User: The target is a gp53-like domain-containing protein from Bacteroides.

Target sequence: SSLGTKAAQIKEQNLGQNGYRKYEDGLLIQWGYMSPNSMNSTTGEQNVFLSTSFYNDTYTVITTVISSHTLPIVKEIVKKYTSYFITKSIQYGTIAGESYGWFAIDKWKL

Starting nanobody, numbered sequentially along the chain: QVQLQESGGGLVQAGGSLRLSCAASGTTGIIILMGWYRQAPGKERELVASIARDGIADYADSVKGRFTISRDNAKNTVYLQMNSLKPEDTAVYYCAVVVRTGGPNPQPPMYWGQGTQVTVSS

Predicted structure:
Amino acid sequence: SSLGTKAAQIKEQNLGQNGYRKYEDGLLIQWGYMSPNSMNSTTGEQNVFLSTSFYNDTYTVITTVISSHTLPIVKEIVKKYTSYFITKSIQYGTIAGESYGWFAIDKWKL
Amino acid sequence: QVQLQESGGGLVQAGGSLRLSCAASGTTGIIILMGWYRQAPGKERELVASIARDGIADYADSVKGRFTISRDNAKNTVYLQMNSLKPEDTAVYYCAVVVRTGGPNPQPPMYWGQGTQVTVSS
């Protein structure tokens, strides 16, 4: 039986390190982990591919950096597409790649 | 492992049409994104259009309304219908795919085709 109408049913999910949960009502939550291995060493830009697409590019992305450096490293979101977004490292002096987590939320359908 | 077979480029007069095709082979995972990028001489490679497995597409502003991307998931093939072509569309067009293999790291790799020349004469 149903657990009630206040909880949206899960349509599909993958709960791995780079995972997502898609709900029947249209909500989509995704998350992941990035190493600097694919970062462009000249620009600091890096493609982050989503596990599944959002409905459009208006989704919100948050990144979190764990840094061992004394100077802060910021991961700016420079472009969003339905199936991936692009981050850019902002730093002084040397480009030093750091790992980061990310989280994204919006809709997979209207 | 993933191999991309592009076709459909060529020379066309302004106002004309071309249809690009790209078939992916290889069985290492799910193709979550297929798309087309282009690079004109002296310019950076830019996204033209991309399409997710569920059919949702992104387009560069410069091609909206003129180009249509589609994919056939059963054939792992992506198509780009290019209408109302302009000399500014002249470039090498590259097929690209993103394949998720399910590992914890790294991010899924992007694979590139060899490129096909599109030349639009005035």
């Amino acid at each position: 039986s149903s657990l009630g109408t206040k909880a949206a049913q899960i349509k599909e999910q993958n709960l791995g390190q780079n995972g997502y949960r898609k709900y029947e009502d249209g909500l989509l939550i995704q998350w992941g982990y990035m190493s600097p291995n694919s970062m462009n060493s000249t620009t600091g830009e890096q493609n982050v591919f989503l596990s599944t697409s959002f409905y459009n590019d208006t989704y919100t992305v948050i990144t979190t950096v764990i840094s061992s450096h004394t100077l802060p490293i910021v991961k700016e979101i420079v472009k969003k597409y339905t199936s991936y977004f692009i981050t850019k490292s902002i730093q002084y002096g040397t480009i030093a790649g750091e790992s980061y987590g990310w989280f994204a939320i919006d809709k997979w359908k209207l | 492992q993933v191999q991309l077979q592009e076709s459909g480029g060529g020379l066309v007069q302004a106002g004309g049409s071309l249809r690009l095709s790209c078939a992916a082979s290889g069985t290492t995972g799910i193709i979550i994104l297929m798309g087309w990028y282009r690079q004109a001489p002296g310019k950076e490679r830019e996204l033209v259009a991309s399409i997710a497995r569920d059919g949702i597409a992104d387009y560069a502003d410069s091609v909206k309304g003129r180009f249509t991307i589609s994919r056939d998931n059963a054939k792992n093939t992506v198509y780009l219908q290019m209408n109302s072509l302009k000399p500014e569309d002249t470039a090498v067009y590259y097929c690209a795919v993103v394949v998720r293999t399910g590992g914890p790291n790294p991010q899924p790799p992007m694979y590139w085709g060899q490129g096909t020349q599109v030349t639009v004469s005035s």

Expert: All structures, and all verdicts on whether binding rises, falls or holds, are computed rather than measured.

User: What does the first step, Ile56Arg in the binder's CDR2, do?

Expert: Ile56Arg is predicted to improve binding, and this design becomes the incumbent. The isoleucine rests against target Thr82. Arginine instead lies along target Ser53 and Tyr55 and hydrogen-bonds to the backbone of Phe54 and Trp108. Its long side chain, tipped with hydrogen-bond donors, probably reaches carbonyls that isoleucine cannot use. The backbone of binder Pro106 also gains a hydrogen bond to target Asn18.

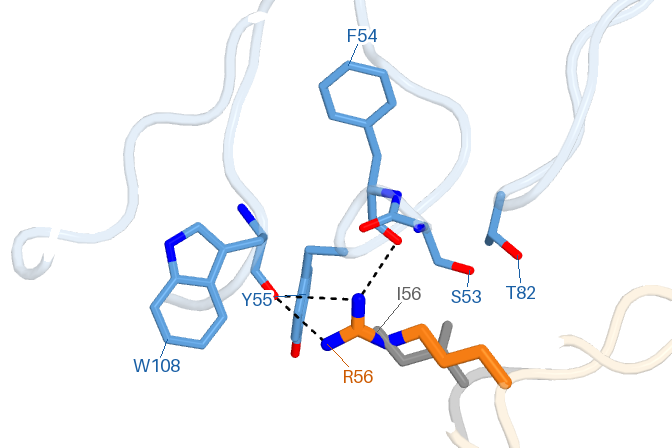
Ile56Arg, with the old side chain gray, the new one orange, and target Ser53, Phe54, Tyr55, Thr82 and Trp108 blue. Each close-up shows one of several predicted models, with close polar atoms joined by dashes; the discussion ignores those that don't recur across predictions.

User: What about Arg56Ser together with Asp58Asn?

Expert: The pair makes a far poorer predicted binder and is dropped. In the incumbent, Asp58 of CDR2 sits against target Tyr81 and Thr82, hydrogen-bonding to the latter's side chain and backbone. The variant cannot be placed reliably on the target, so its contacts are unknown. Losing arginine's reach, aspartate's charge or both could be responsible.

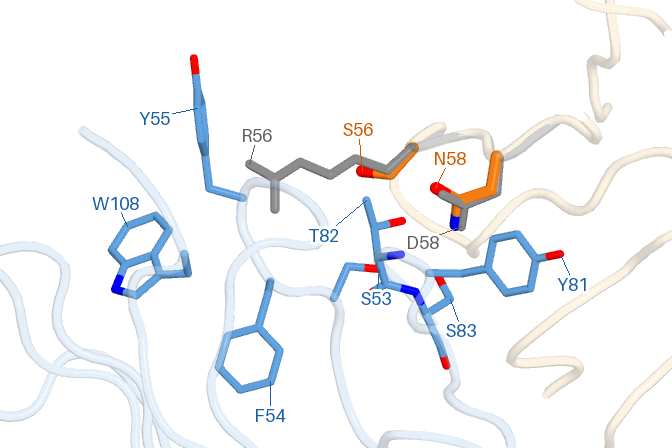
Arg56Ser and Asp58Asn, overlaid on the earlier pose near target Ser53, Tyr55, Tyr81 and Thr82.

User: And Asp58Asn alone?

Expert: Even with Arg56 retained, it is predicted to diminish binding sharply, so Asp58 stays. Again no dependable complex emerges. Asparagine is about the size of aspartate, but it is neutral and replaces an accepting oxygen with a donor group. This suggests that the site around target Thr82 needs the carboxylate itself.

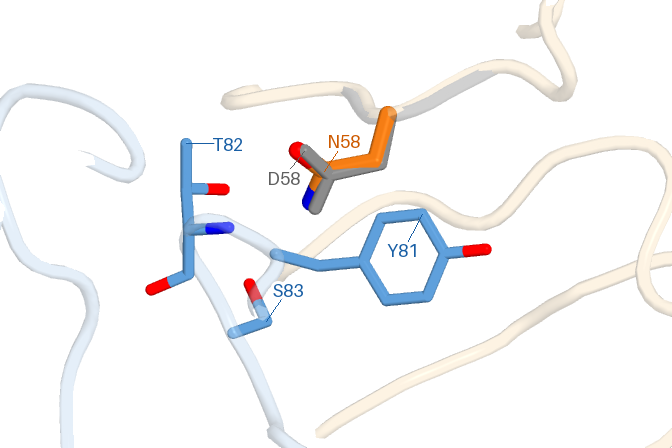
Asp58Asn, overlaid on the earlier pose beside target Tyr81, Thr82 and Ser83.

User: How do Tyr59Trp and Pro108Lys fare?

Expert: They are predicted to boost binding, and both join the incumbent. In CDR3, Pro108 only grazes target Phe49, whereas lysine lies against Phe49 and Ser51 and hydrogen-bonds to the Phe49 backbone. In CDR2, Tyr59 has no lasting contact, and tryptophan just brushes target Tyr81. Elsewhere, binder Arg56 gains contact with target Phe54, while binder Gln107 leaves target Met34. The lysine's contacts change more, but this step does not separate the two substitutions.

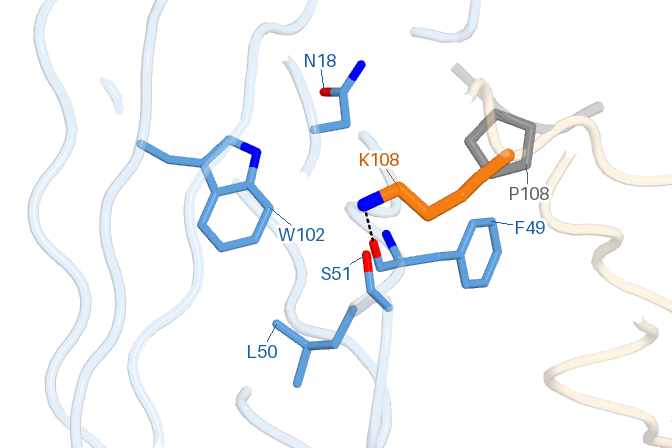
Pro108Lys, with target Asn18, Phe49, Leu50 and Ser51.

User: What happens with Ala52Leu, Asp54Ser and Asp58Ala?

Expert: Predicted binding is severely impaired, and the incumbent stands. These CDR2 changes leave no trustworthy pose. Beforehand, binder Ala52 lightly touches target Ser53 and Ser83, and binder Asp54 skims Ser53. Alanine at 58 cannot make aspartate's hydrogen bonds to target Thr82 and the Ser83 backbone. That loss is a plausible cause given Asp58Asn, although the other substitutions may contribute.

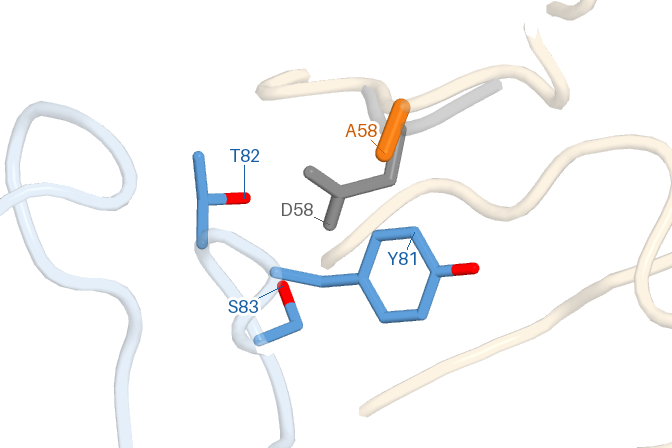
Asp58Ala, superposed on the earlier pose with target Tyr81, Thr82 and Ser83.

User: What of Leu33Ile with Lys108Gln?

Expert: This is a poorer predicted binder, so neither is kept. Leu33 in CDR1 nestles against target Phe49, Ser83 and Tyr84. Isoleucine, which branches nearer the backbone, loses Tyr84. Glutamine at 108 hydrogen-bonds to target Ser51 but gives up lysine's packing and its bond to the Phe49 backbone. Looser packing at either position could explain the decline.

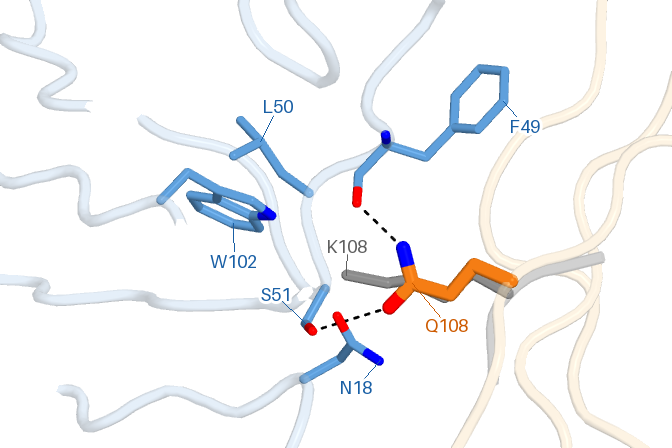
Lys108Gln, with target Asn18, Phe49, Leu50 and Ser51.

User: And Pro106Asn plus Met110Leu?

Expert: Together they give a better predicted binder, the new incumbent. Both lie in CDR3. Pro106 offers only a backbone hydrogen bond to target Asn18, while asparagine rests against Asn18 and bonds to its backbone and to target Asn14. Leucine at 110 preserves methionine's contact with target Phe49.

Nearby, binder Arg100 gains a hydrogen bond to the target's Ser51 backbone, and the binder's Asn105 backbone bonds to Asn18. Binder Lys108 meets target Leu50 but loses its bond to Phe49. A richer polar network may explain the gain, though neither substitution is tested alone.

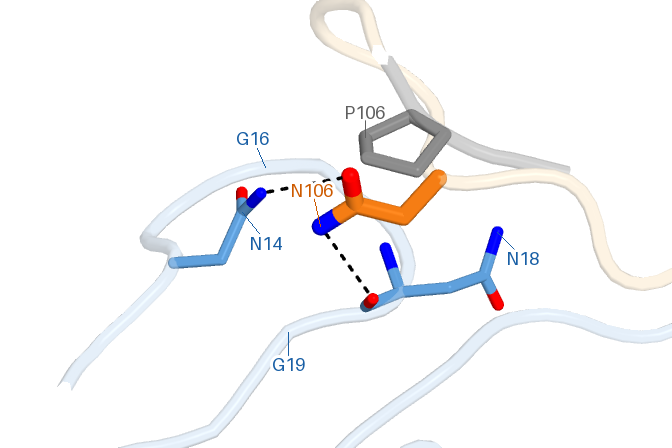
Pro106Asn, with target Asn14, Gly16, Asn18 and Gly19.

User: What follows from Leu33Met and Val98Ile?

Expert: They are predicted to impair binding greatly and are discarded. The incumbent's Leu33 and its CDR3 residue Val98 both press on target Phe49, with the leucine also meeting Ser83 and Tyr84. The replacements remain hydrophobic, yet the variant has no reliable placement, which suggests that shape matters here.

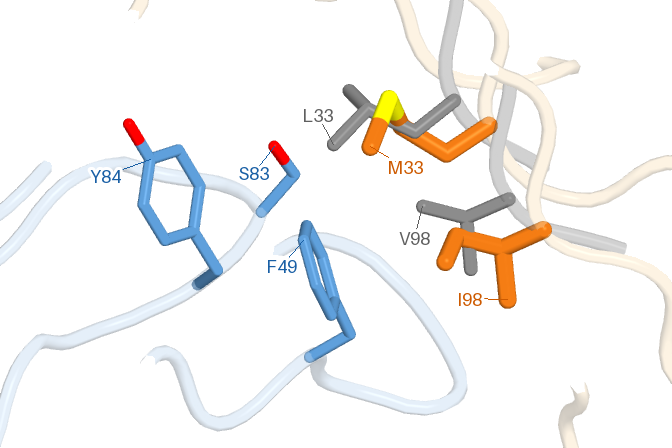
Leu33Met and Val98Ile, with target Phe49, Ser83 and Tyr84.

User: How does Val98Ile do by itself?

Expert: It too is a much poorer predicted binder, so valine remains. Isoleucine adds just one carbon, which may overcrowd the fit against target Phe49, though there is no credible pose to confirm that. Since this substitution suffices for a large loss, the previous step says little about Leu33Met.

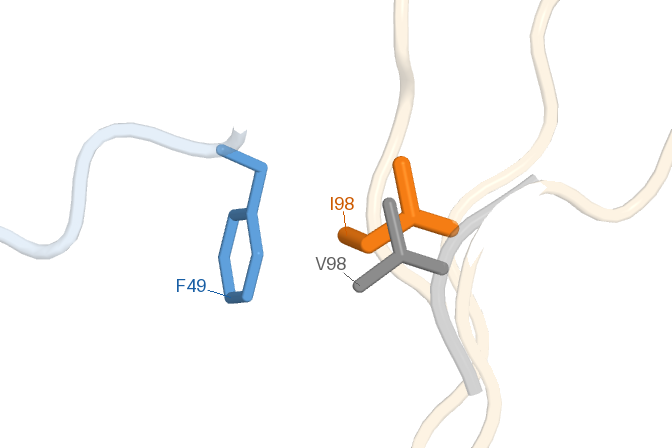
Val98Ile beside target Phe49.

User: What does Pro104Tyr do?

Expert: It is predicted to boost binding and is carried forward. This CDR3 position keeps its backbone-to-backbone hydrogen bond with target Gln17, and tyrosine adds packing against Gly16 and Gln17. Glycine leaves the target's backbone accessible, which probably suits a flat aromatic ring.

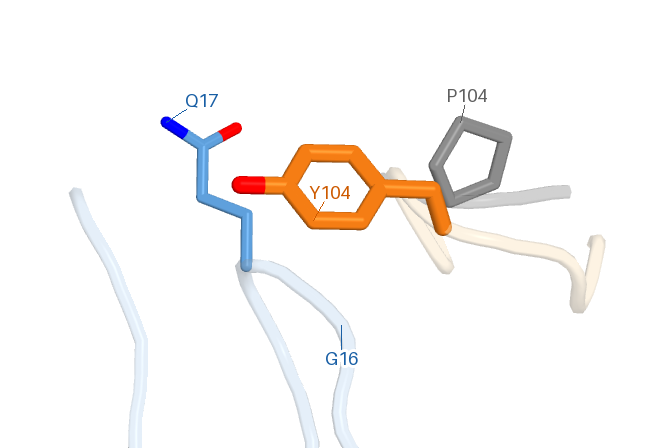
Pro104Tyr, with target Gly16 and Gln17.

User: How about Lys108Asn?

Expert: Predicted binding is essentially unchanged, and the incumbent keeps lysine. At this stage Lys108 lies against target Phe49 and Ser51, hydrogen-bonding to Ser51 and the Asn18 backbone. Asparagine bonds to Ser51 and the Phe49 backbone without that packing.

Binder Asn106 gains hydrogen bonds with target Gln17 and Asn18. Meanwhile, binder Leu33 and Tyr104 lose their packing with target Tyr84 and Gln17, respectively, and binder Glu44 loses its bond to target Asn40. The gains and losses appear to cancel.

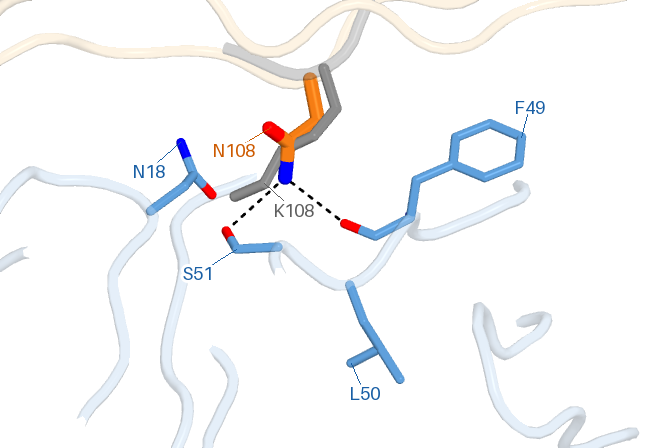
Lys108Asn, with target Asn18, Phe49, Leu50 and Ser51.

User: And Arg100Leu?

Expert: It is a comparable predicted binder and is not adopted. Arg100 in CDR3 touches target Ser51 and hydrogen-bonds to its backbone and to Tyr20. Leucine hardly reaches Ser51, and binder Lys108 loses its bond to the target's Asn18 backbone. These bonds seem to add little net benefit, perhaps because water can replace them.

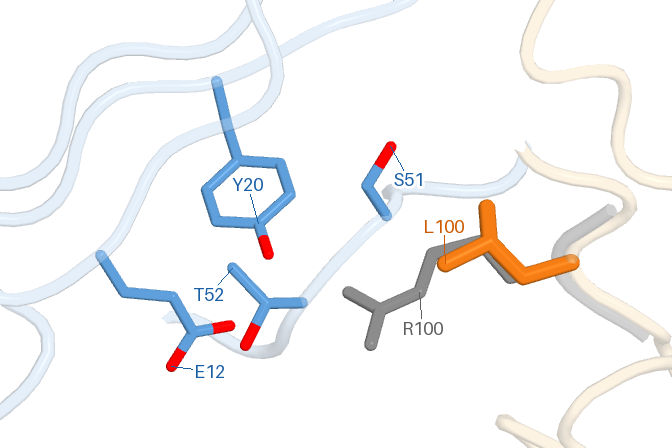
Arg100Leu, with target Glu12, Tyr20, Ser51 and Thr52.

User: What comes of combining Ala52Ser, Arg100Ser and Asn105Ser?

Expert: The trio is predicted to improve binding, and all three enter the incumbent. Serine at 52 brushes target Ser53 and Ser83 as alanine does, and position 105 keeps its backbone bond to target Asn18. Serine at 100 gives up arginine's contacts with target Tyr20 and Ser51, while binder Arg56 picks up packing against target Ser53. The contacts do not readily explain the improvement, and no single substitution can be credited.

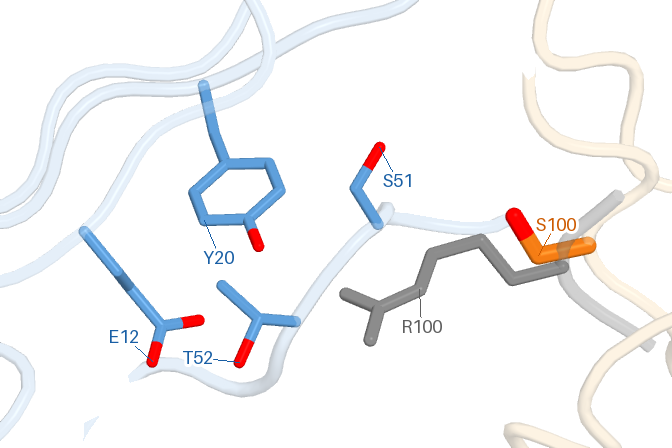
Arg100Ser, with target Glu12, Tyr20, Ser51 and Thr52.

User: What about Asn106Gln with Lys108Gln?

Expert: They are predicted to diminish binding greatly, so both are rejected. Asn106 rests on target Asn18 and hydrogen-bonds to its backbone and to Ser51. The longer glutamine instead meets target Tyr33 and bonds to Ser35, holding Asn18 only through the binder's backbone. Glutamine at 108 keeps the Ser51 bond but loses packing against target Phe49 and Ser51.

Binder Tyr104 also lets go of target Gln17, whose backbone now pairs with binder Gly103. The loop seems to slip into a less favorable register, though either substitution could drive that.

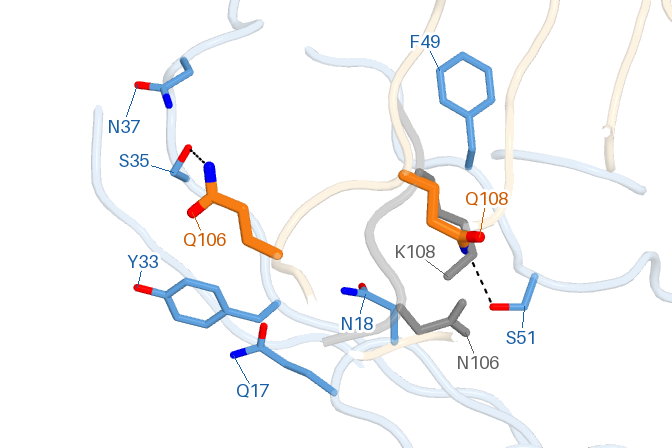
Asn106Gln and Lys108Gln, with the old binder overlaid on the new pose near target Gln17, Asn18, Tyr33, Ser35, Phe49 and Ser51.

User: What is the effect of Thr28Ser?

Expert: It is predicted to leave binding about the same, and the incumbent stays. Neither side chain at this CDR1 position makes lasting contact with the target, so removing a methyl group probably matters little.

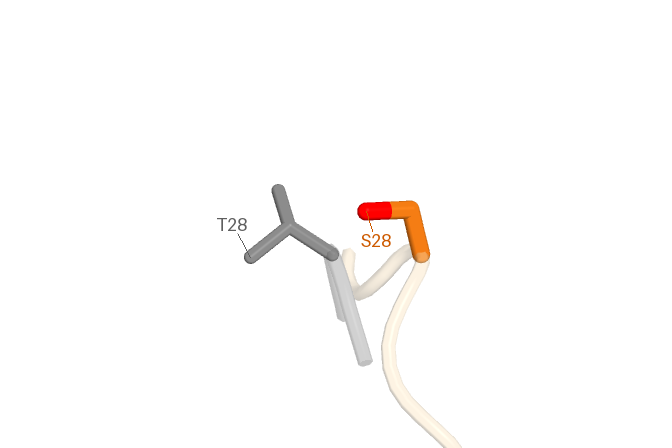
Thr28Ser, with no target residue near enough to draw.

User: And Thr28Ser together with Ile30Lys?

Expert: Predicted binding again holds level, and neither is kept. Both CDR1 positions lack stable target contacts before and after, which may be why even a new charge is tolerated.

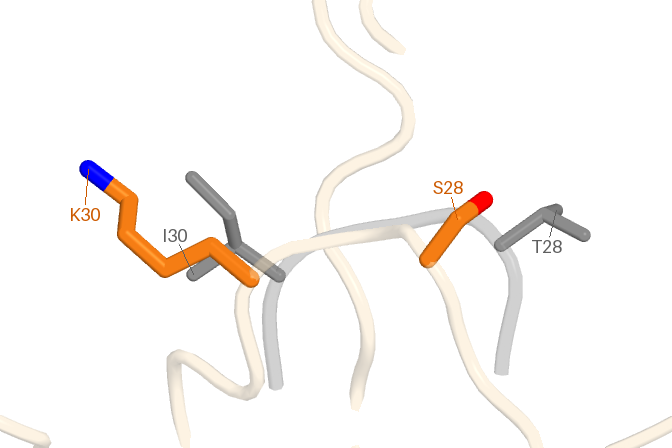
Thr28Ser and Ile30Lys, with no target residue close enough to show.

User: Which design is best overall, and what does this target want from a binder?

Expert: The best is the incumbent carrying Ala52Ser, Ile56Arg, Tyr59Trp, Arg100Ser, Pro104Tyr, Asn105Ser, Pro106Asn, Pro108Lys and Met110Leu. It is a far better predicted binder than the starting nanobody, with a confidently modelled interface.

Its sequence: QVQLQESGGGLVQAGGSLRLSCAASGTTGIIILMGWYRQAPGKERELVASISRDGRADWADSVKGRFTISRDNAKNTVYLQMNSLKPEDTAVYYCAVVVSTGGYSNQKPLYWGQGTQVTVSS

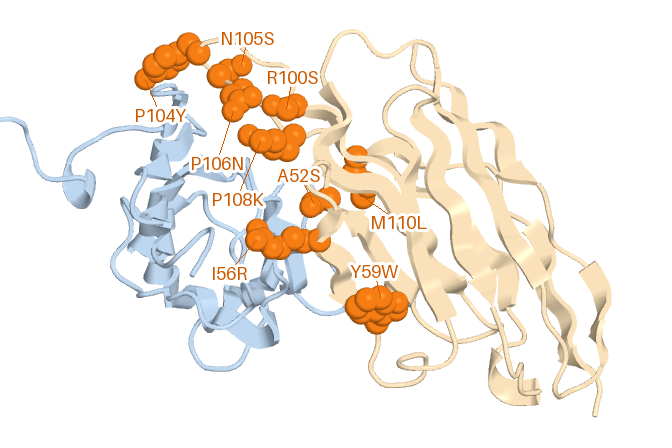
The final complex, with the target pale blue, the binder pale orange, and side chains that differ from the start as orange spheres.

The predictions favor a closely fitted hydrophobic cluster around target Phe49, made of binder Leu33, Val98 and Leu110. Beside it, position 108 suits lysine, with asparagine about as good. Framework residues take part too: Leu47 lies against target Tyr81 and Tyr84, while Tyr37 and Glu44 hydrogen-bond to target Tyr84 and Asn40, respectively.

In CDR2, they favor aspartate at 58 for target Thr82 and a long hydrogen-bond donor, arginine, at 56 to reach the target's backbone. In CDR3, they favor tyrosine at 104 against target Gly16 and Gln17 and, on evidence from paired substitutions, a short amide at 106 beside target Asn18. Binder positions 28, 30 and 100 appear tolerant.

The clearest changes to avoid for predicted binding are removing the carboxylate at 58 and enlarging Val98 to isoleucine. Glutamine at 108 also fares poorly alongside either Ile33 or Gln106. At such closely fitted positions, even a conservative substitution can be costly.